User: The target is the sulfur carrier protein ThiS: MTDTISITLNGERHVLARPTTARDLVSGLVDKDIAVDGTSVDGTRLGIALAVDGEVIRRGKWSDFTLAEGHSVDIVTAVQGG
The starting nanobody, numbered sequentially, is: QVQLVESGGGLVQAGGSLRLSCTASGRTSSIFAMAWFRQAPGKERDRVSAINMILGTTWYHDSVKGRFTISRDNAKNTVYLQMNSLKPEDTAVYYCAANTLLGFRNWRGYDYWGQGTQVTVSS

Backbone model:
């Protein structure tokens, strides 16, 4: 009896379990364990910025942000070398 | 509902190459990642390679790095696994899988599976 939510991720509809935090979303996207502060446990750089409904969610706040039905999520990868 | 159809398996000599294809149909917009898994008799199913449909990033199991390449054709909803320098140890049933469960990791996120295609590498 797990409820789901529907979000838009980079313009495409996706279904998530309820509840899913931004940290959970990123962890699933990159297939890596993500620490509470938003860093990868294995020490690699993620190179990701995340915004919800146009507002950037800082890496340190990912674990505190719970996604909701209808959220518009944008994931942007950082430019290497810059 | 998502359906996955694999093709391209077969028998090949060691050192040879095969290209596997997996075409997705149905509600494909829900797929955020696709992967190839393999399972040899008596062994656990292992993830061989994956491609993130959102980020475009790829992942390879250490045993296939440098020999296998995963790629995609978004217009055809198809991913490919180019397998070069094949070894007898690569002999397995290869499965295409799709991950539509964001927030889940590893095999737990792969909720749709193809029927599998046999790859046999003779010495």
């Amino acid at each position: 009896m797990t409820d789901t939510i529907s979000i838009t991720l980079n313009g495409e509809r996706h279904v998530l379990a309820r509840p899913t935090t931004a940290r959970d979303l990123v962890s699933g996207l990159v297939d890596k364990d993500i620490a509470v502060d938003g860093t990868s446990v294995d020490g690699t750089r993620l190179g990701i910025a995340l915004a919800v409904d146009g507002e950037v969610i800082r890496r340190g706040k990912w674990s505190d942000f719970t996604l909701a039905e209808g959220h518009s999520v944008d994931i942007v990868t950082a430019v290497q070398g810059g | 509902q998502v359906q996955l159809v694999e093709s391209g398996g077969g028998l090949v000599q060691a050192g040879g190459s095969l290209r596997l294809s997996c075409t997705a149909s149905g509600r494909t917009s829900s797929i955020f990642a696709m992967a190839w898994f393999r399972q040899a008799p008596g062994k656990e199913r292992d993830r061989v390679s994956a491609i993130n449909m959102i980020l475009g990033t790829t992942w390879y199991h250490d045993s296939v790095k440098g020999r296998f390449t995963i790629s995609r054709d978004n217009a055809k909803n198809t991913v490919y696994l180019q397998m070069n320098s094949l070894k007898p140890e690569d002999t397995a049933v290869y499965y295409c899988a799709a991950n539509t469960l964001l927030g889940f990791r590893n095999w737990r996120g792969y909720d749709y599976w193809g029927q599998g295609t046999q790859v046999t590498v003779s010495s």
How does it sit?

Reply: Binder Ile54 and Leu55 in CDR2 and Leu102 in CDR3 cover a hydrophobic patch including target Leu9, Leu16, Leu29 and Ile75. Framework Arg47 forms a salt bridge with target Asp31. All structures and binding outcomes here are computed, not measured.

User: The first round changes binder Asn52 to Pro and Ile54 to Phe. Asn52 hydrogen-bonds to target Leu29's backbone, and Ile54 contacts Leu9 and Leu29. Would that hurt binding?

Reply: Yes, it's predicted to hurt, and no reliable pose emerges. Proline may distort CDR2, or phenylalanine may crowd the patch.

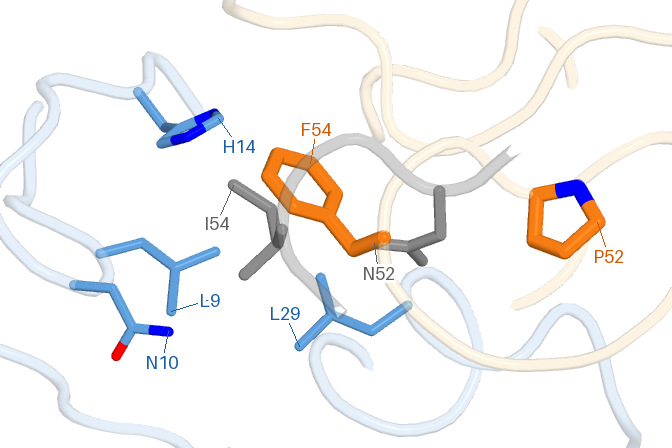
Asn52 to Pro and Ile54 to Phe near target Leu9 and Leu29, with old side chains gray, new ones orange and target residues blue. The close-ups each come from a single predicted structure, whose polar contacts are dashed; some don't hold up in repeat predictions, and the text doesn't count them.

User: Leu55, against target Ile75, goes to Tyr, and CDR3's Arg105, without steady contact, goes to Tyr. Is affinity lost?

Reply: Yes, predicted affinity falls sharply. The placement is uncertain, but tyrosine may be too bulky beside Ile75.

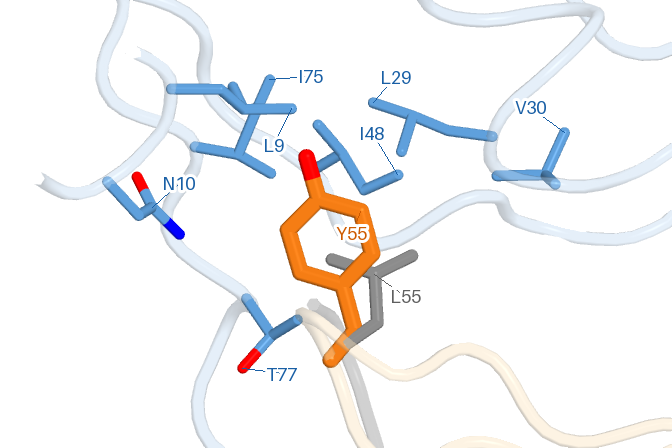
Leu55 to Tyr near target Ile75, overlaid on the parent's pose.

User: Gly103, grazing target Asp24, goes to Asn, as does Arg105. Does binding go down?

Reply: Yes, predicted binding drops, with no dependable pose. The slim old contacts don't explain it; perhaps CDR3 needs glycine's flexibility.

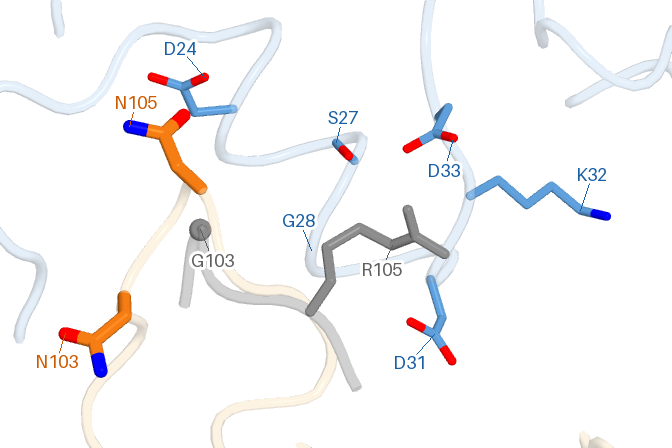
Gly103 and Arg105 to Asn near target Asp24 and Asp31, on the parent's pose.

User: Do Asn52 to Leu and Leu55 to Ile, beside target Leu29 and Ile75 respectively, sacrifice strength?

Reply: Yes, predicted strength declines, and the pose is unresolved. Leucine cannot make a side-chain hydrogen bond, and isoleucine's earlier branching may fit poorly.

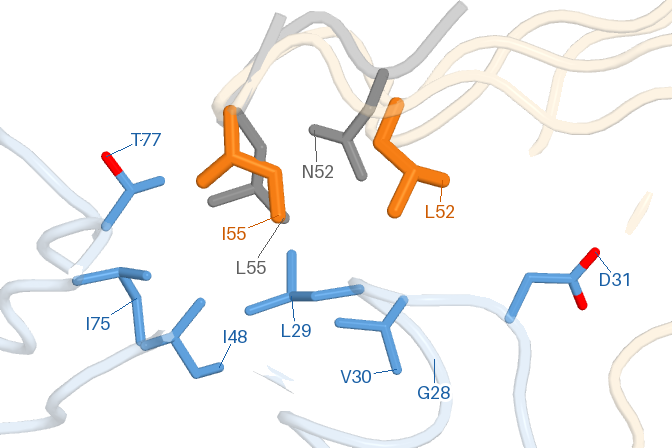
Asn52 to Leu and Leu55 to Ile near target Leu29 and Ile75.

User: CDR1's Phe32, against target Gly28, goes to Met. Leu102, against Leu16, Leu25 and Leu29, goes to Gly. Would that hurt?

Reply: Yes, binding is predicted to weaken. No trustworthy pose results, but glycine would probably leave a gap among those leucines.

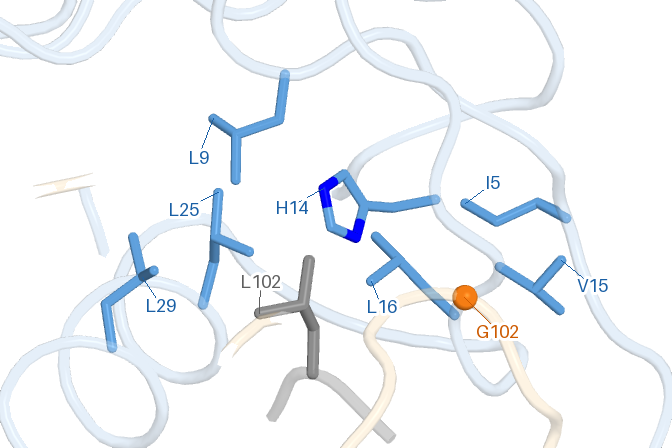
Leu102 to Gly near target Leu16, Leu25 and Leu29, on the parent's pose.

User: CDR1's Ile31, brushing target His14, goes to Val, and Leu55, on Ile75, goes to Pro. Is affinity lost?

Reply: Yes, predicted affinity drops, without a settled pose. Proline may shorten the reach to Ile75 and constrain the loop.

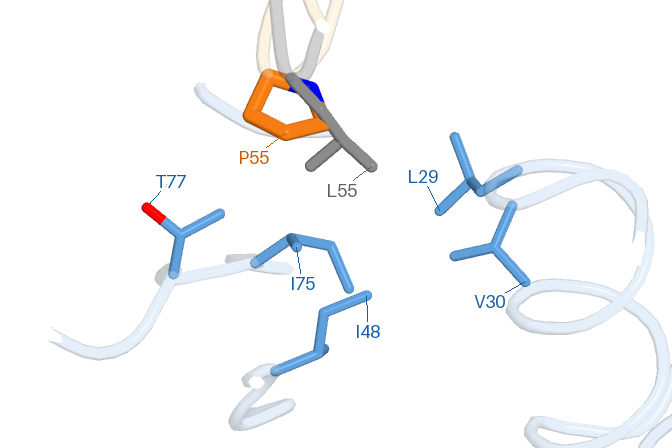
Leu55 to Pro near target Ile75, on the parent's pose.

User: Asn52, bonded to target Leu29's backbone, goes to Ser, and Phe104, against Ala17, goes to Pro. Does binding go down?

Reply: No, predicted binding rises greatly, and this becomes the parent. Ser52 only brushes Leu29, and Pro104 lightly meets Ala17, Pro19, Thr20 and Asp24. The pose shifts: binder Ser29 reaches target Glu12 and Phe32 reaches Leu9 and His14, while Leu102 leaves Leu25. Smaller side chains and a stiffer CDR3 may allow better seating, though neither mutation can be credited alone.

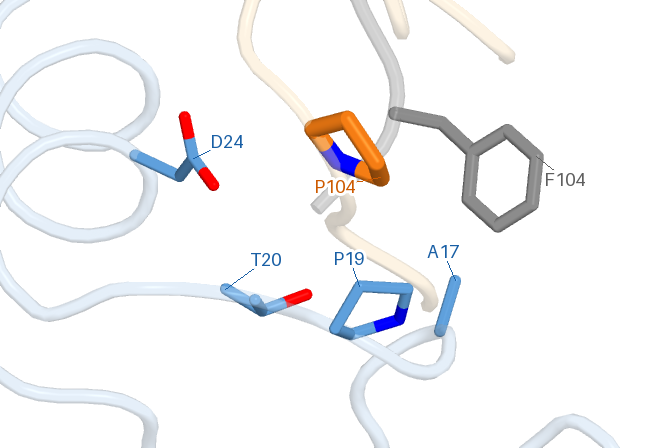
Phe104 to Pro near target Ala17 and Pro19, with the old binder overlaid on the new pose.

User: Phe32 now contacts target Leu9, His14, Val15 and Leu16. Leu102 contacts Gly28 and Leu29 and bonds backbone to backbone with Ala17. Do Phe32 to Leu and Leu102 to Phe sacrifice strength?

Reply: Yes, predicted strength falls steeply, with no reliable pose. Both positions stay hydrophobic, so shape probably matters.

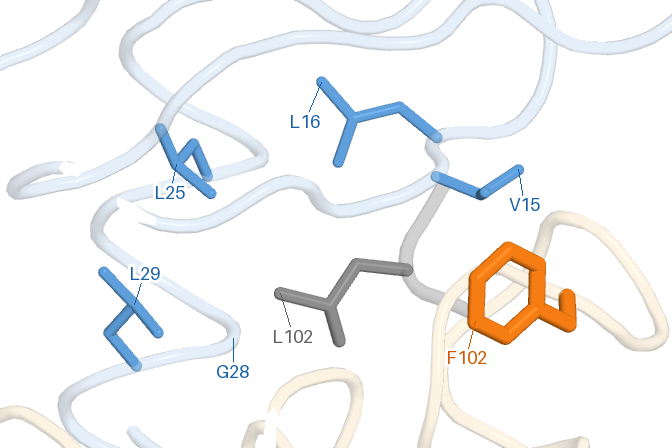
Leu102 to Phe near target Gly28 and Leu29, on the parent's pose.

User: Ile54, against target Leu9, His14 and Leu29, goes to Gln. CDR3's Thr100, grazing Val15, goes to Phe. Would that hurt?

Reply: Yes, it's predicted to hurt badly, leaving the placement unclear. Burying glutamine's polar amide among leucines may be costly, as may the added ring.

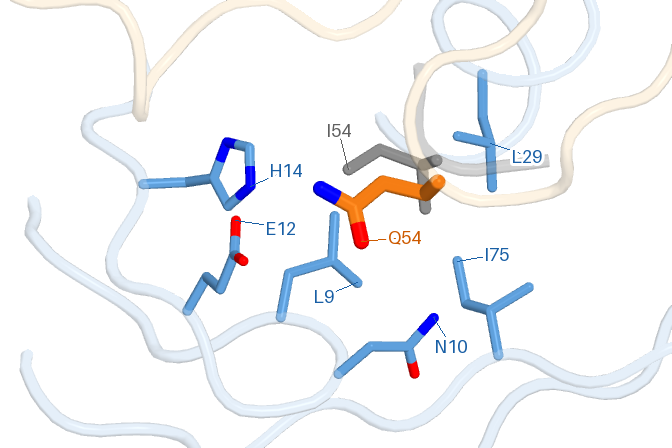
Ile54 to Gln near target Leu9, His14 and Leu29.

User: CDR2's Trp59, resting on target Asp31, goes to His, and Leu102, by Gly28 and Leu29, goes to Asn. Is affinity lost?

Reply: Yes, the predicted loss is large, and no pose is convincing. Histidine offers less surface, and asparagine likely suits the nonpolar patch poorly.

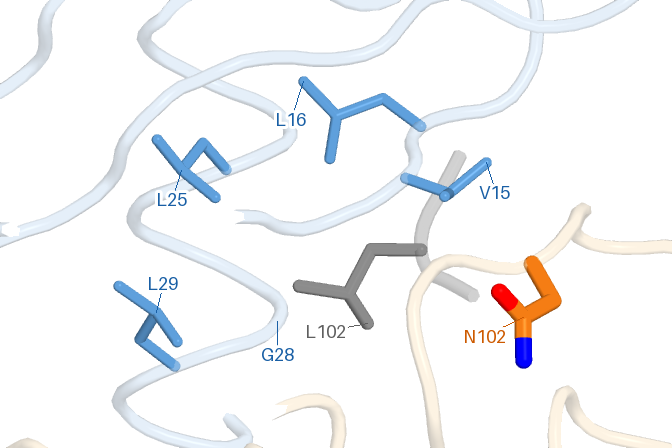
Leu102 to Asn near target Gly28 and Leu29, on the parent's pose.

User: Leu55, now against target Leu29 and Ile75, goes to Ile. CDR3's Trp107, against Ala17, goes to Asn. Does binding go down?

Reply: Yes, predicted binding drops sharply. Ile55 keeps both partners, but Asn107 has no steady contact. Binder Arg108 gains a salt bridge with Asp31, while Phe32 loses Val15, Trp59 loses Asp31 and Leu102 loses Leu29. The lost packing seems to outweigh the new bridge.

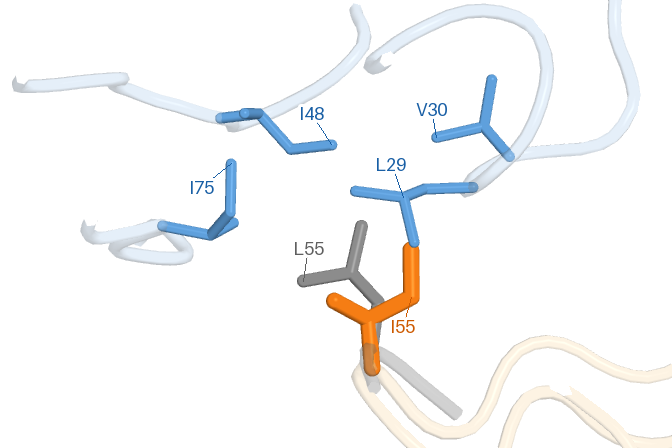
Leu55 to Ile near target Leu29 and Ile75.

User: Phe32, against target Leu9 and His14 through Leu16, goes to Trp. Ser52, brushing Leu29, goes to Thr. Is strength sacrificed?

Reply: Yes, predicted strength declines. Trp32 reaches Leu25 and Leu29 and hydrogen-bonds to Val15's backbone. Thr52 bonds to Leu29's backbone and contacts Val30 and Asp31. However, binder Thr57 loses its own bond to Leu29, Ser29 leaves Glu12 and Trp59 leaves Asp31. The extra bulk may displace useful neighbors.

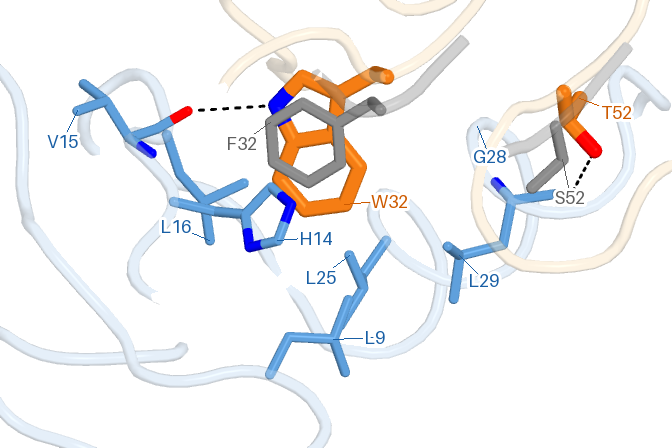
Phe32 to Trp and Ser52 to Thr near target Val15 and Leu29.

User: Would Trp59 to His, at target Asp31, hurt alongside Leu102 to Thr, at Gly28 and Leu29?

Reply: Yes, it's predicted to hurt severely, without a dependable pose. Threonine may be too short and polar, though His59 could explain both this result and the Asn102 one.

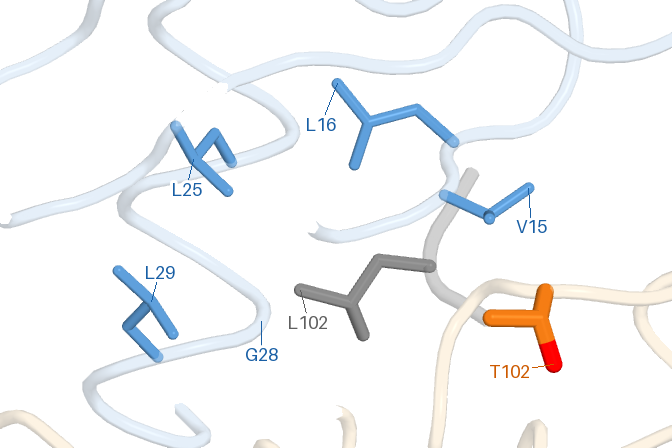
Leu102 to Thr near target Gly28 and Leu29, on the parent's pose.

User: Leu55, on target Leu29 and Ile75, goes to Ile. CDR3's Leu101, against Val15 and Leu16, goes to Glu. Is affinity lost?

Reply: Yes, predicted affinity falls heavily, and the pose is uncertain. A charge against those nonpolar residues is plausibly costly, but Ile55 remains suspect too.

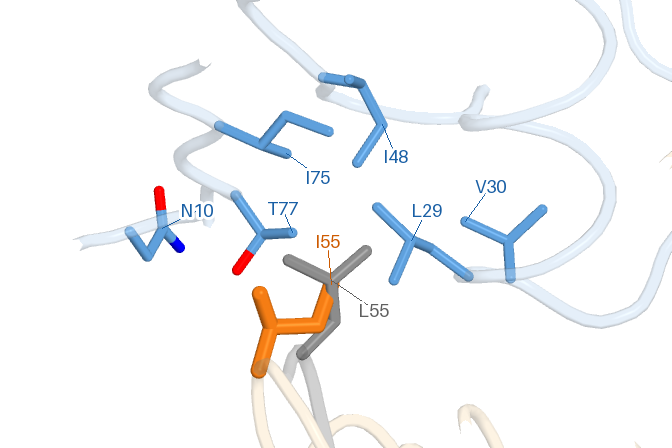
Leu55 to Ile near target Leu29 and Ile75.

User: Ser29 contacts target Glu12 and hydrogen-bonds through its backbone to His14. It goes to Arg, while Ile31, grazing His14, goes to Val. Does binding go down?

Reply: Yes, predicted binding falls a long way. Arg29 forms a salt bridge with Glu12 but loses the His14 bond. Val31 still grazes His14, and Leu102 regains Leu25. The missing bond may matter, but the contacts hardly explain so large a drop.

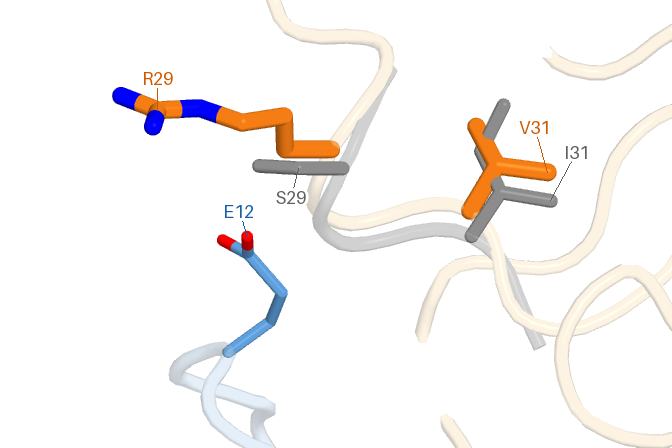
Ser29 to Arg and Ile31 to Val, with target Glu12.

User: Ser29, at target Glu12 and His14, goes to Lys, and Trp107, against Ala17, goes to Leu. Is strength sacrificed?

Reply: No, predicted strength improves, making this the parent. Lys29 bridges to Glu12 and keeps the His14 bond, while Leu107 lies against Asp24. Leu102 leaves Leu29 but gains Leu16, Leu25 and a backbone bond with Val15. Lysine may add charge pairing without disturbing CDR1, or Leu107 may let CDR3 settle.

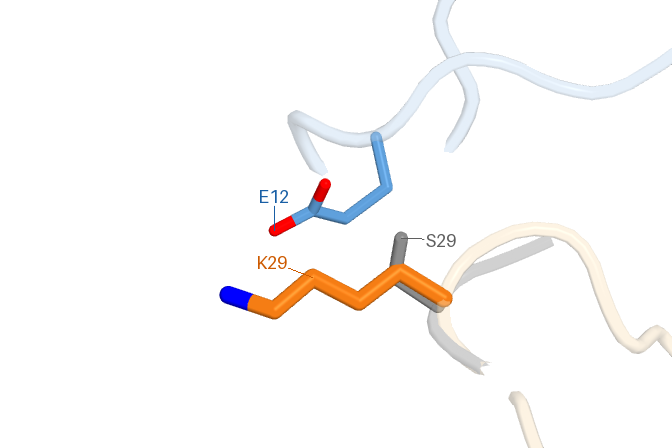
Ser29 to Lys beside target Glu12.

User: Which design comes out best, and what does this target want?

Reply: The one carrying Ser29 to Lys, Asn52 to Ser, Phe104 to Pro and Trp107 to Leu. It has a confidently modelled interface and is predicted to bind far better than the start: QVQLVESGGGLVQAGGSLRLSCTASGRTKSIFAMAWFRQAPGKERDRVSAISMILGTTWYHDSVKGRFTISRDNAKNTVYLQMNSLKPEDTAVYYCAANTLLGPRNLRGYDYWGQGTQVTVSS

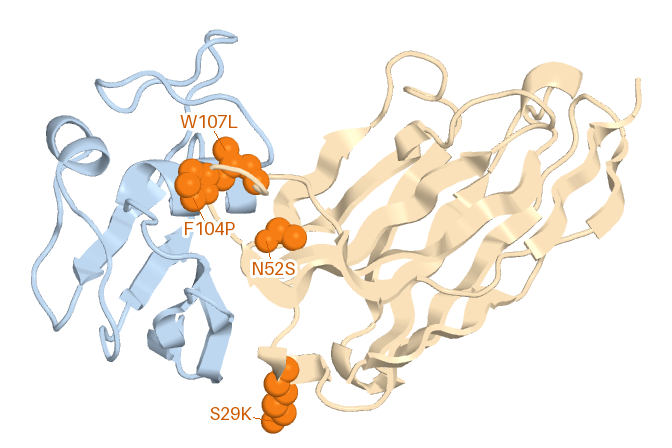
The final complex, target pale blue and binder pale orange, with mutated side chains as orange spheres.

The predictions favor a closely fitted hydrophobic core: binder Phe32, Ile54, Leu55, Leu101 and Leu102 over target Leu9, Val15, Leu16, Leu25, Leu29 and Ile75. Backbone bonds from Leu102 to Val15 and Ala17, and Thr57's bond to Leu29, appear to align it. They also favor a small serine at 52, proline at 104 and leucine at 107.

At the rim, they favor positive side chains facing the target's acids, with Lys29 at Glu12, Arg47 at Asp31 and Arg108 at Asp31 and Asp33, plus Trp59's broad ring against Asp31.

They argue against polar, shrunken or enlarged core residues, and against trading existing packing or backbone bonds for a salt bridge. Because every mutation comes paired, these single-position preferences remain inferences.